Student: The target is a DUF4326 domain-containing protein from unclassified Caudoviricetes, possibly just one domain, and the binder is a nanobody.

Target: MRIGKVSDAPLAGFVDVRIDRKTIFGNKFPISLTGSRKESCDRYEAWAFSRMRKPKSKYRRRILALRQQYLAGAKLRLLCHCYPKRCHGQTIRKLIMGAS

Starting nanobody: QVQLVESGGGLVQAGGSLRLSCAASGYTSSIDFMGWFRQAPGKEREGVAAMFYGLRLILYADSVKGRFTISRDKGKNTVYLQMDSLKPEDTATYYCAADDDNDYYDKPDQWGQGTQVTVSS

Modelled complex:
Amino acid sequence: MRIGKVSDAPLAGFVDVRIDRKTIFGNKFPISLTGSRKESCDRYEAWAFSRMRKPKSKYRRRILALRQQYLAGAKLRLLCHCYPKRCHGQTIRKLIMGAS
Amino acid sequence: QVQLVESGGGLVQAGGSLRLSCAASGYTSSIDFMGWFRQAPGKEREGVAAMFYGLRLILYADSVKGRFTISRDKGKNTVYLQMDSLKPEDTATYYCAADDDNDYYDKPDQWGQGTQVTVSS
Repeated sequence: MRIGKVSDAPLAGFVDVRIDRKTIFGNKFPISLTGSRKESCDRYEAWAFSRMRKPKSKYRRRILALRQQYLAGAKLRLLCHCYPKRCHGQTIRKLIMGAS
Repeated sequence: QVQLVESGGGLVQAGGSLRLSCAASGYTSSIDFMGWFRQAPGKEREGVAAMFYGLRLILYADSVKGRFTISRDKGKNTVYLQMDSLKPEDTATYYCAADDDNDYYDKPDQWGQGTQVTVSS
């Protein structure tokens, strides 16, 4: 599973998944509120894990659907605007792969 | 269908105060996030203050800490932004955003018309 930019050209064999603010995966903890990229990513991770513990969460359903595709052999590429800098895509990758 | 309505903006002199309101309707579950964002002409939209109820967390932009206070009226699903010691640089259109435990809003950057705050010297 890879992370790339929304502006990247399609990559053969990969299914592109947008994770920017036009999607449910968007980061609600911008640097303007948190003061740093590290804090932004850490807050997103805490929030995302809390959503995974809620059985009715739409966020959880979307992550689990992607996990099922990944486990079935799909090559996923997560598209954001921040790559290659650290971003919330690292959290989404962890959740899809089943790591805590 | 969930709707957010901002109000309370206006023209005020520097050092003055305003209180913004955001009323949320159409929720079927508890609200998990409510926040205020602002955008001045020619600038990127920025976060101002946000309340994450499930995380028991309140965040403020550094530029407004100590001057702005976010609060919530749970009985009416209303969030407020008390803005004290206003400065000309606070001039912007202010927008609210919300999310509930069922993730009704996919993208909190879907904006209404917002409420204008203009601070004169």

How does it sit?

Tutor: Every structure here, and every gain, loss or tie, is computed rather than measured. Numbering runs sequentially along each chain, without an antibody scheme. In CDR2, Phe52 and Leu59 lie against target Phe29, Leu55 against target Trp47, and Leu57 against target Arg43. Asp32 in CDR1 and Asp99, Asp101 and Asp103 in CDR3 form salt bridges among the target's Lys28, Arg51 and Lys54.

Student: In the first trial, does binding get worse or better with Leu57Arg/Asp101Glu?

Tutor: Worse, by prediction. No reliable pose emerges, so the new contacts are unknown. Arginine where leucine touched target Arg43 could bring like charges together, but that is inference. The start remains the running best.

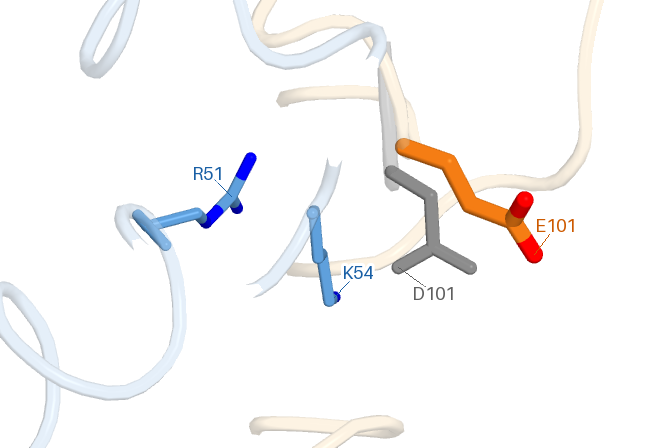
Asp101Glu near target Arg51 and Lys54, with old side chains gray, new ones orange and target residues blue. Only one of the repeated predictions is pictured each time, with dashes for its possible hydrogen bonds; the text follows the consensus of the predictions, so the two can differ.

Student: Would Pro108Leu/Asp109Phe tighten or loosen the grip?

Tutor: Tighten it greatly, in the prediction. The old CDR3 residues scarcely reach the target. Leu108 now nestles against its Arg21, Ile24, Gly26 and Lys28, and Phe109 also meets Lys28. Long basic side chains have greasy stems, which probably suit these hydrophobic partners. Both replacements carry forward.

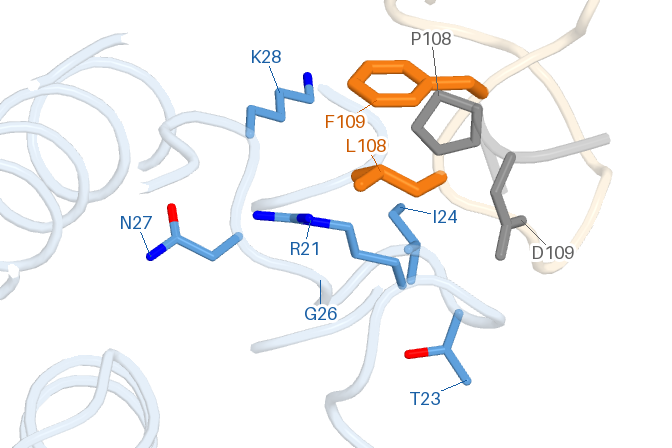
Pro108Leu/Asp109Phe beside target Arg21, Ile24, Gly26 and Lys28, with the old binder overlaid on the new pose.

Student: Relative to that running best, is Leu59Tyr/Asn102Leu tighter or looser?

Tutor: Much looser, as modelled. Tyr59 keeps leucine's contact with target Leu33 and adds hydrogen bonds to target Glu39 and Arg43, while Leu102 gains a backbone bond. But binder Asp32 loses its hydrogen bond to target Trp47, and Leu108 leaves target Ile24. New bonds need not mean a better fit.

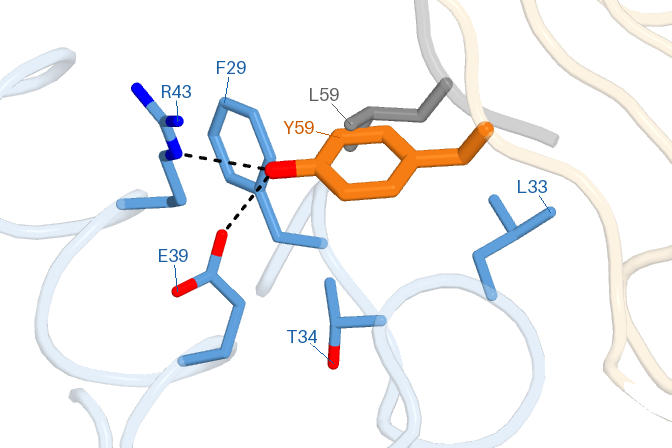
Leu59Tyr among target Leu33, Thr34, Glu39 and Arg43.

Student: Briefly: Asp101Glu/Phe109Tyr and binding?

Tutor: Little predicted effect. Residue 101 trades its salt bridge with target Arg51 for one with Lys54, and Tyr109 stays on target Lys28, adding a bond to its backbone. Gains and losses seem to cancel, and neither replacement is kept.

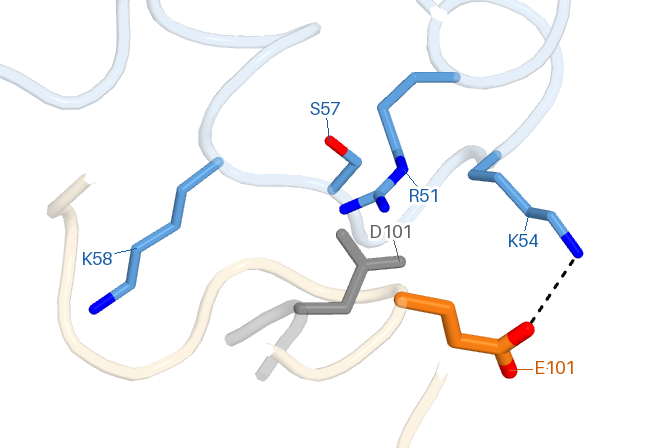
Asp101Glu near target Arg51, Lys54, Ser57 and Lys58.

Student: Is binding diminished with Asp99Pro/Tyr104His?

Tutor: Yes, sharply, by prediction. Asp99 bridges target Lys28 and Lys58, whereas uncharged proline holds no lasting contact. Tyr104 only grazes target Arg61 before its replacement, so the lost bridges are the likelier cause.

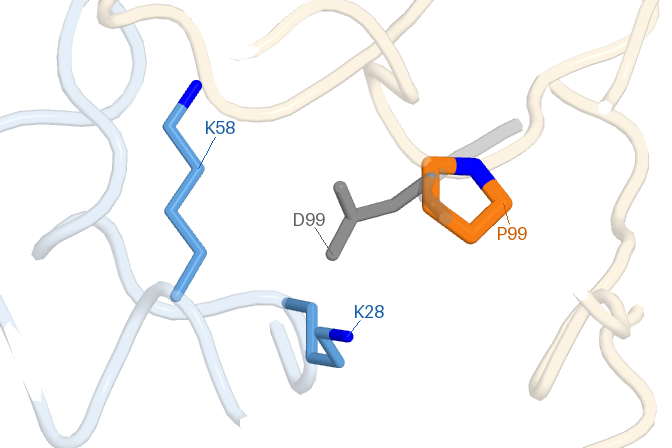
Asp99Pro near target Lys28 and Lys58.

Student: Does Asp99Gln/Leu108Tyr raise, lower or preserve binding?

Tutor: It lowers predicted binding greatly. Gln99 offers target Lys28 a hydrogen bond in place of two salt bridges, and Tyr108 retains only target Ile24 of leucine's partners. Either loss could matter.

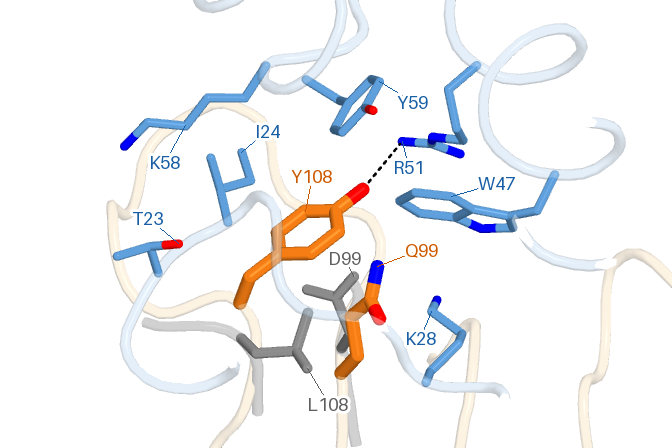
Asp99Gln/Leu108Tyr with target Ile24, Lys28 and Lys58.

Student: Does binding get worse or better with Asp100Ser/Asp101Arg?

Tutor: Most likely neither, the predictions say. Ser100 keeps the bond to target Lys58, which uses the binder's backbone. Arg101 replaces a salt bridge to target Arg51 with a nearby like charge, and binder Asp32 loses its bridge too. The contacts don't explain this tolerance.

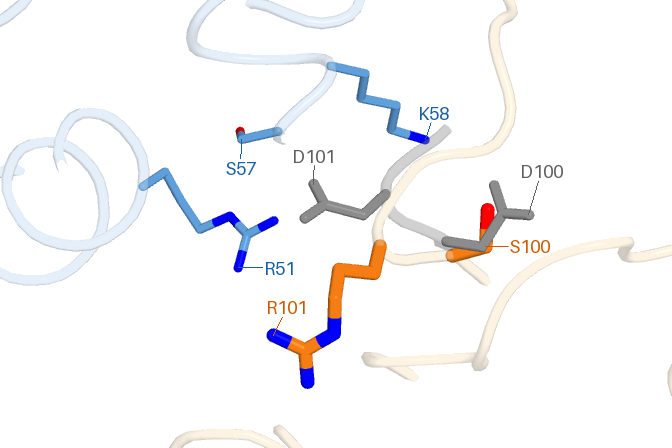
Asp100Ser/Asp101Arg near target Arg51, Ser57 and Lys58.

Student: Would Asn102Glu/Leu108Glu tighten or loosen the grip?

Tutor: Loosen it, as computed. Glu102 moves onto target Lys56, but Glu108 gives up target Ile24 and Lys28, and neither forms a salt bridge. Even among basic residues, position 108 seems to prefer leucine's nonpolar surface.

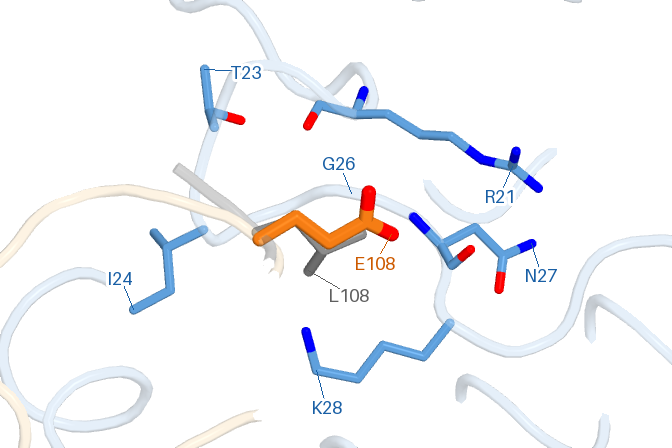
Leu108Glu near target Arg21, Ile24, Gly26 and Lys28.

Student: Is Phe52Ile/Asp100Glu tighter or looser than the running best?

Tutor: Neither; predicted affinity roughly matches. The smaller Ile52 keeps target Phe29 but loses Lys28, which binder Phe33 picks up, perhaps compensating. Glu100 drops the bond to target Lys58. The running best stands.

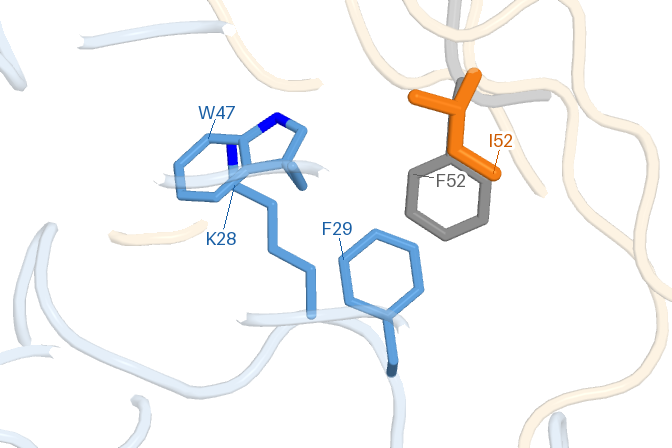
Phe52Ile beside target Lys28, Phe29 and Trp47.

Student: What about Leu59Trp/Tyr104Trp and binding?

Tutor: It severely impairs predicted binding, leaving no trustworthy pose. Tryptophan may not fit where Leu59 meets target Leu33 and Arg43, though the replacement at 104 could contribute.

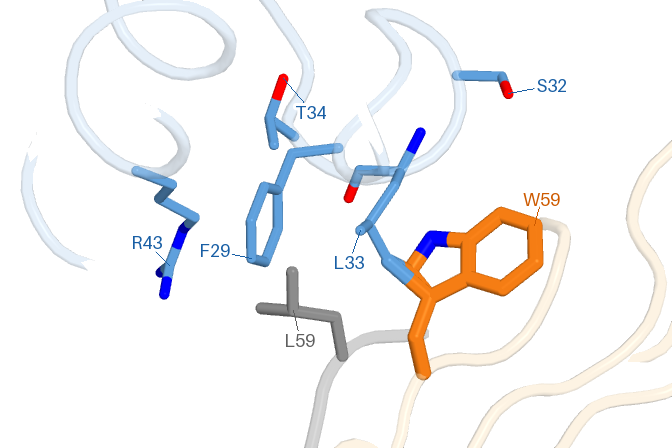
Leu59Trp near target Phe29, Leu33 and Arg43.

Student: Is binding diminished with Leu59Glu/Asp101Trp?

Tutor: Yes, heavily, in the model. Glu59 gains a salt bridge to target Arg43, while Trp101 swaps the Arg51 bridge for contact with target Lys54. Position 101 has tolerated other changes, so suspicion falls on losing Leu59, without proof.

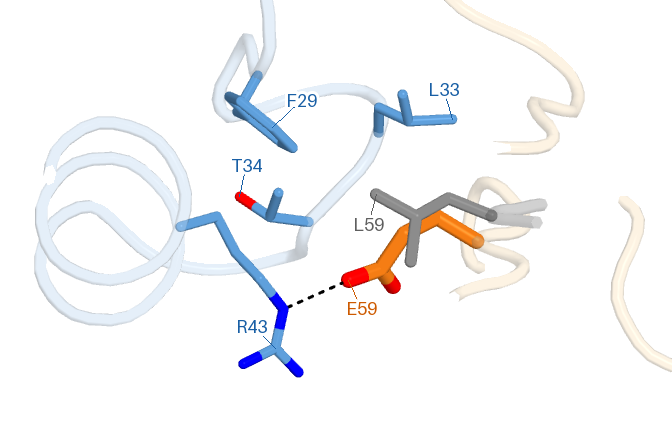
Leu59Glu near target Phe29, Leu33 and Arg43.

Student: Does Leu55Ile/Asp106Glu raise, lower or preserve binding?

Tutor: It raises predicted binding. Ile55 stays on target Trp47 but leaves Phe29. Glu106 preserves the salt bridge to target Arg62 and adds a backbone-to-backbone bond with target Ile24; its extra length may let the loop settle. Both enter the running best.

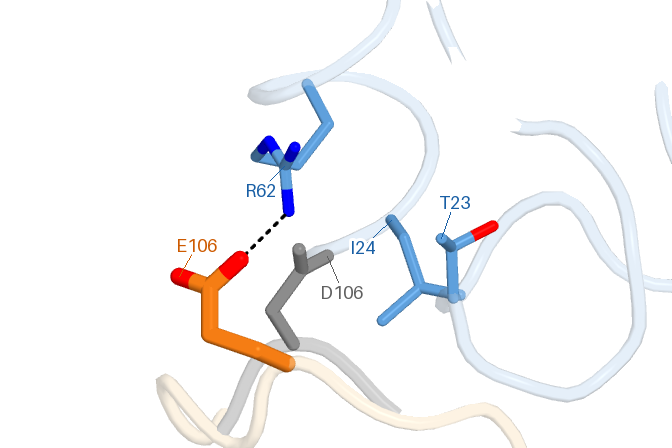
Asp106Glu with target Thr23, Ile24 and Arg62.

Student: Does binding get worse or better with Leu57Trp/Asp100Glu?

Tutor: Better, by prediction. Leu57 touches only target Arg43, whereas the broad tryptophan ring also covers Phe29 and Ala46. Glu100 retains the backbone bond to target Lys58, so the added packing is the likelier explanation. Both carry forward.

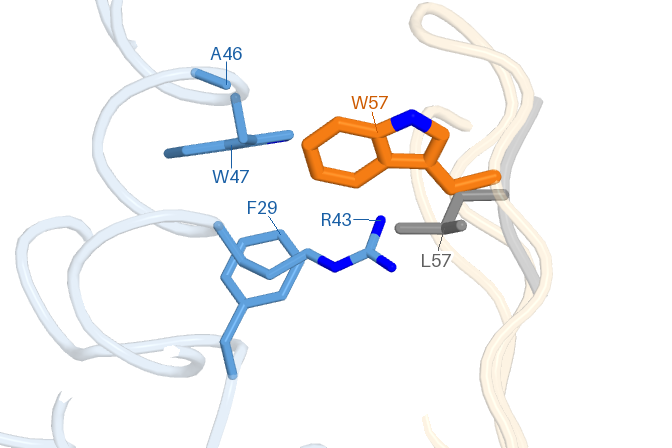
Leu57Trp against target Phe29, Arg43, Ala46 and Trp47.

Student: Would Phe52Met/Lys107Gln tighten or loosen the grip?

Tutor: Loosen it greatly, as modelled. Met52 keeps target Phe29 and Trp47 but loses Lys28, while residue 107 stays peripheral. Isoleucine also lost Lys28 without evident cost, so that contact alone doesn't explain the drop.

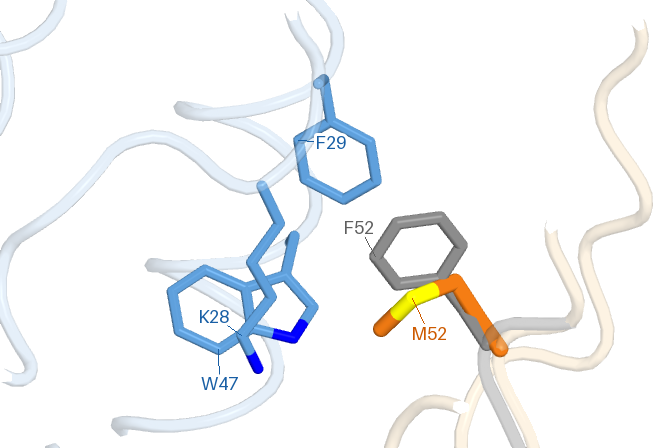
Phe52Met beside target Lys28, Phe29 and Trp47.

Student: Is Leu59Ser/Glu106Tyr tighter or looser than the running best?

Tutor: Far looser, in the prediction. Ser59 trades packing on target Phe29 and Leu33 for a bond to Leu33's backbone, and neighbouring CDR2 contacts thin out. Tyr106 touches more of the target but forfeits the salt bridge to its Arg62. Both could hurt.

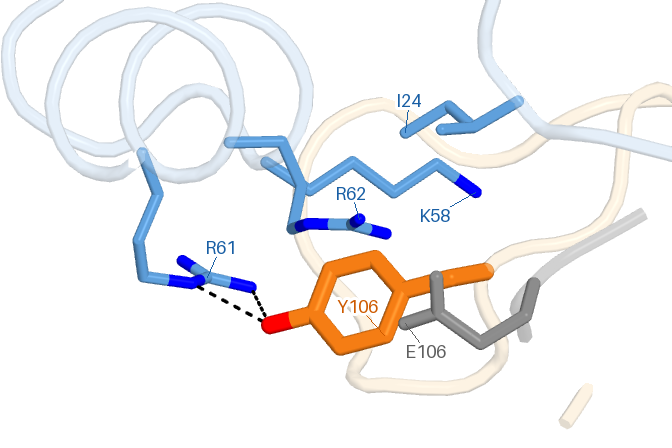
Glu106Tyr among target Ile24, Lys58, Arg61 and Arg62.

Student: And Asp32Glu/Asp99Glu?

Tutor: It strongly impairs predicted binding despite preserving charge. Glu32 still bridges target Arg51 but loses the hydrogen bond to Trp47, and Glu99 bridges target Lys28 but no longer Lys58. Side-chain length apparently matters at one or both positions.

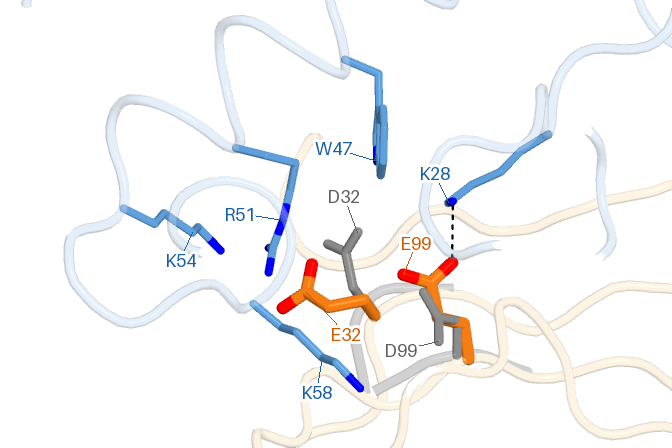
Asp32Glu/Asp99Glu with target Lys28, Trp47, Arg51 and Lys58.

Student: Is binding diminished with Gly54Glu/Phe109Tyr?

Tutor: Yes, as computed. Tyr109 stays on target Lys28, and Glu54 adds salt bridges to target Arg51 and Lys54 where glycine hardly made contact. However, binder Ile55 comes off target Trp47 and Ser50, so the bridges may cost useful packing.

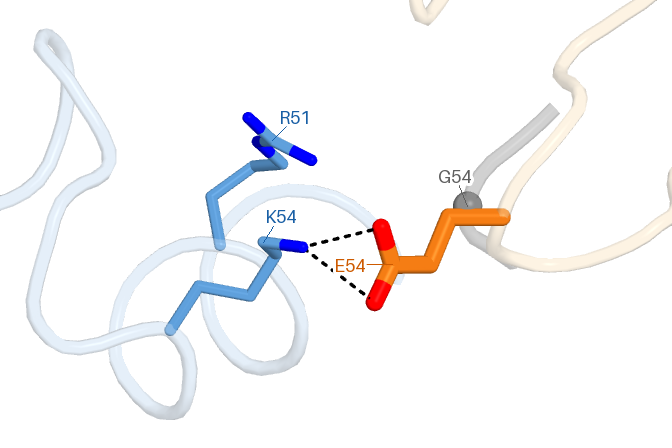
Gly54Glu near target Arg51 and Lys54.

Student: Does Ile55Gln/Glu100Asp raise, lower or preserve binding?

Tutor: It lowers predicted binding. Gln55 exchanges packing on target Ala46, Trp47 and Ser50 for a hydrogen bond to Ser50, probably a poor trade on this largely nonpolar patch. Residue 100's backbone bond shifts from target Lys58 to Arg51.

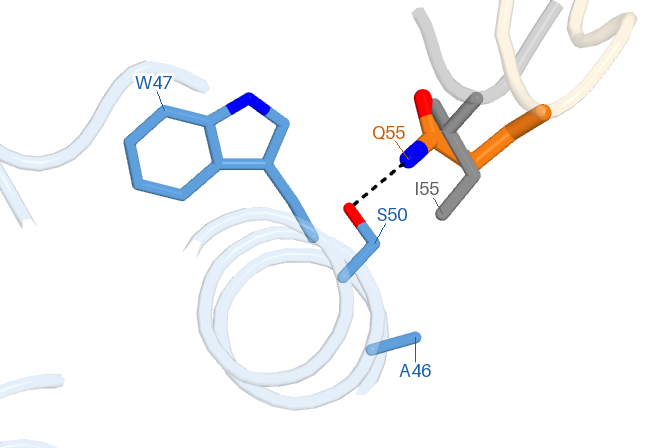
Ile55Gln beside target Ala46, Trp47 and Ser50.

Student: Which design is best overall?

Tutor: The one carrying Leu55Ile/Leu57Trp/Asp100Glu/Asp106Glu/Pro108Leu/Asp109Phe. It is predicted to bind far better than the start, with a confidently modelled interface.

Final nanobody: QVQLVESGGGLVQAGGSLRLSCAASGYTSSIDFMGWFRQAPGKEREGVAAMFYGIRWILYADSVKGRFTISRDKGKNTVYLQMDSLKPEDTATYYCAADEDNDYYEKLFQWGQGTQVTVSS

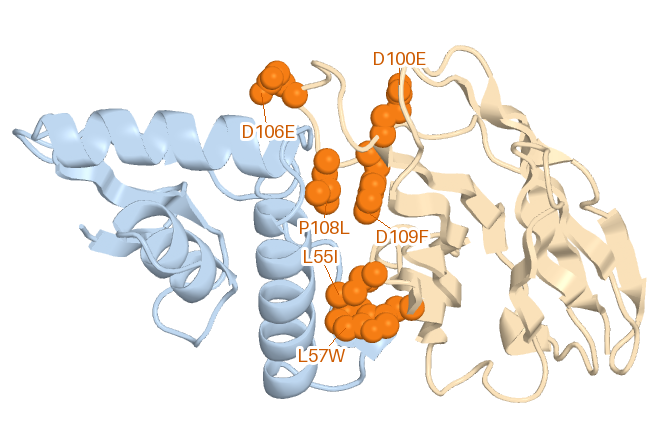
The final complex, target pale blue and binder pale orange, with side chains that differ from the start as orange spheres.

Student: What does this target want from a binder?

Tutor: The predictions favor two hydrophobic patches supported by well-placed acids, though paired replacements leave individual credit uncertain. In CDR2, Phe52, Ile55, Trp57 and Leu59 cover the target surface around Phe29, Leu33, Ala46 and Trp47. In CDR3, Leu108 and an aromatic ring at 109 rest on the loop around target Lys28.

Among the acids, they favor short aspartates at 32, facing target Arg51 and Trp47, and at 99, between target Lys28 and Lys58, plus glutamate at 106 for target Arg62. Binder positions 100 and 101 are more forgiving.

They argue against replacing Leu59, removing or lengthening the acid at 99, putting polar side chains at 55 or 108, and adding salt bridges at the expense of hydrophobic packing, however basic the target looks.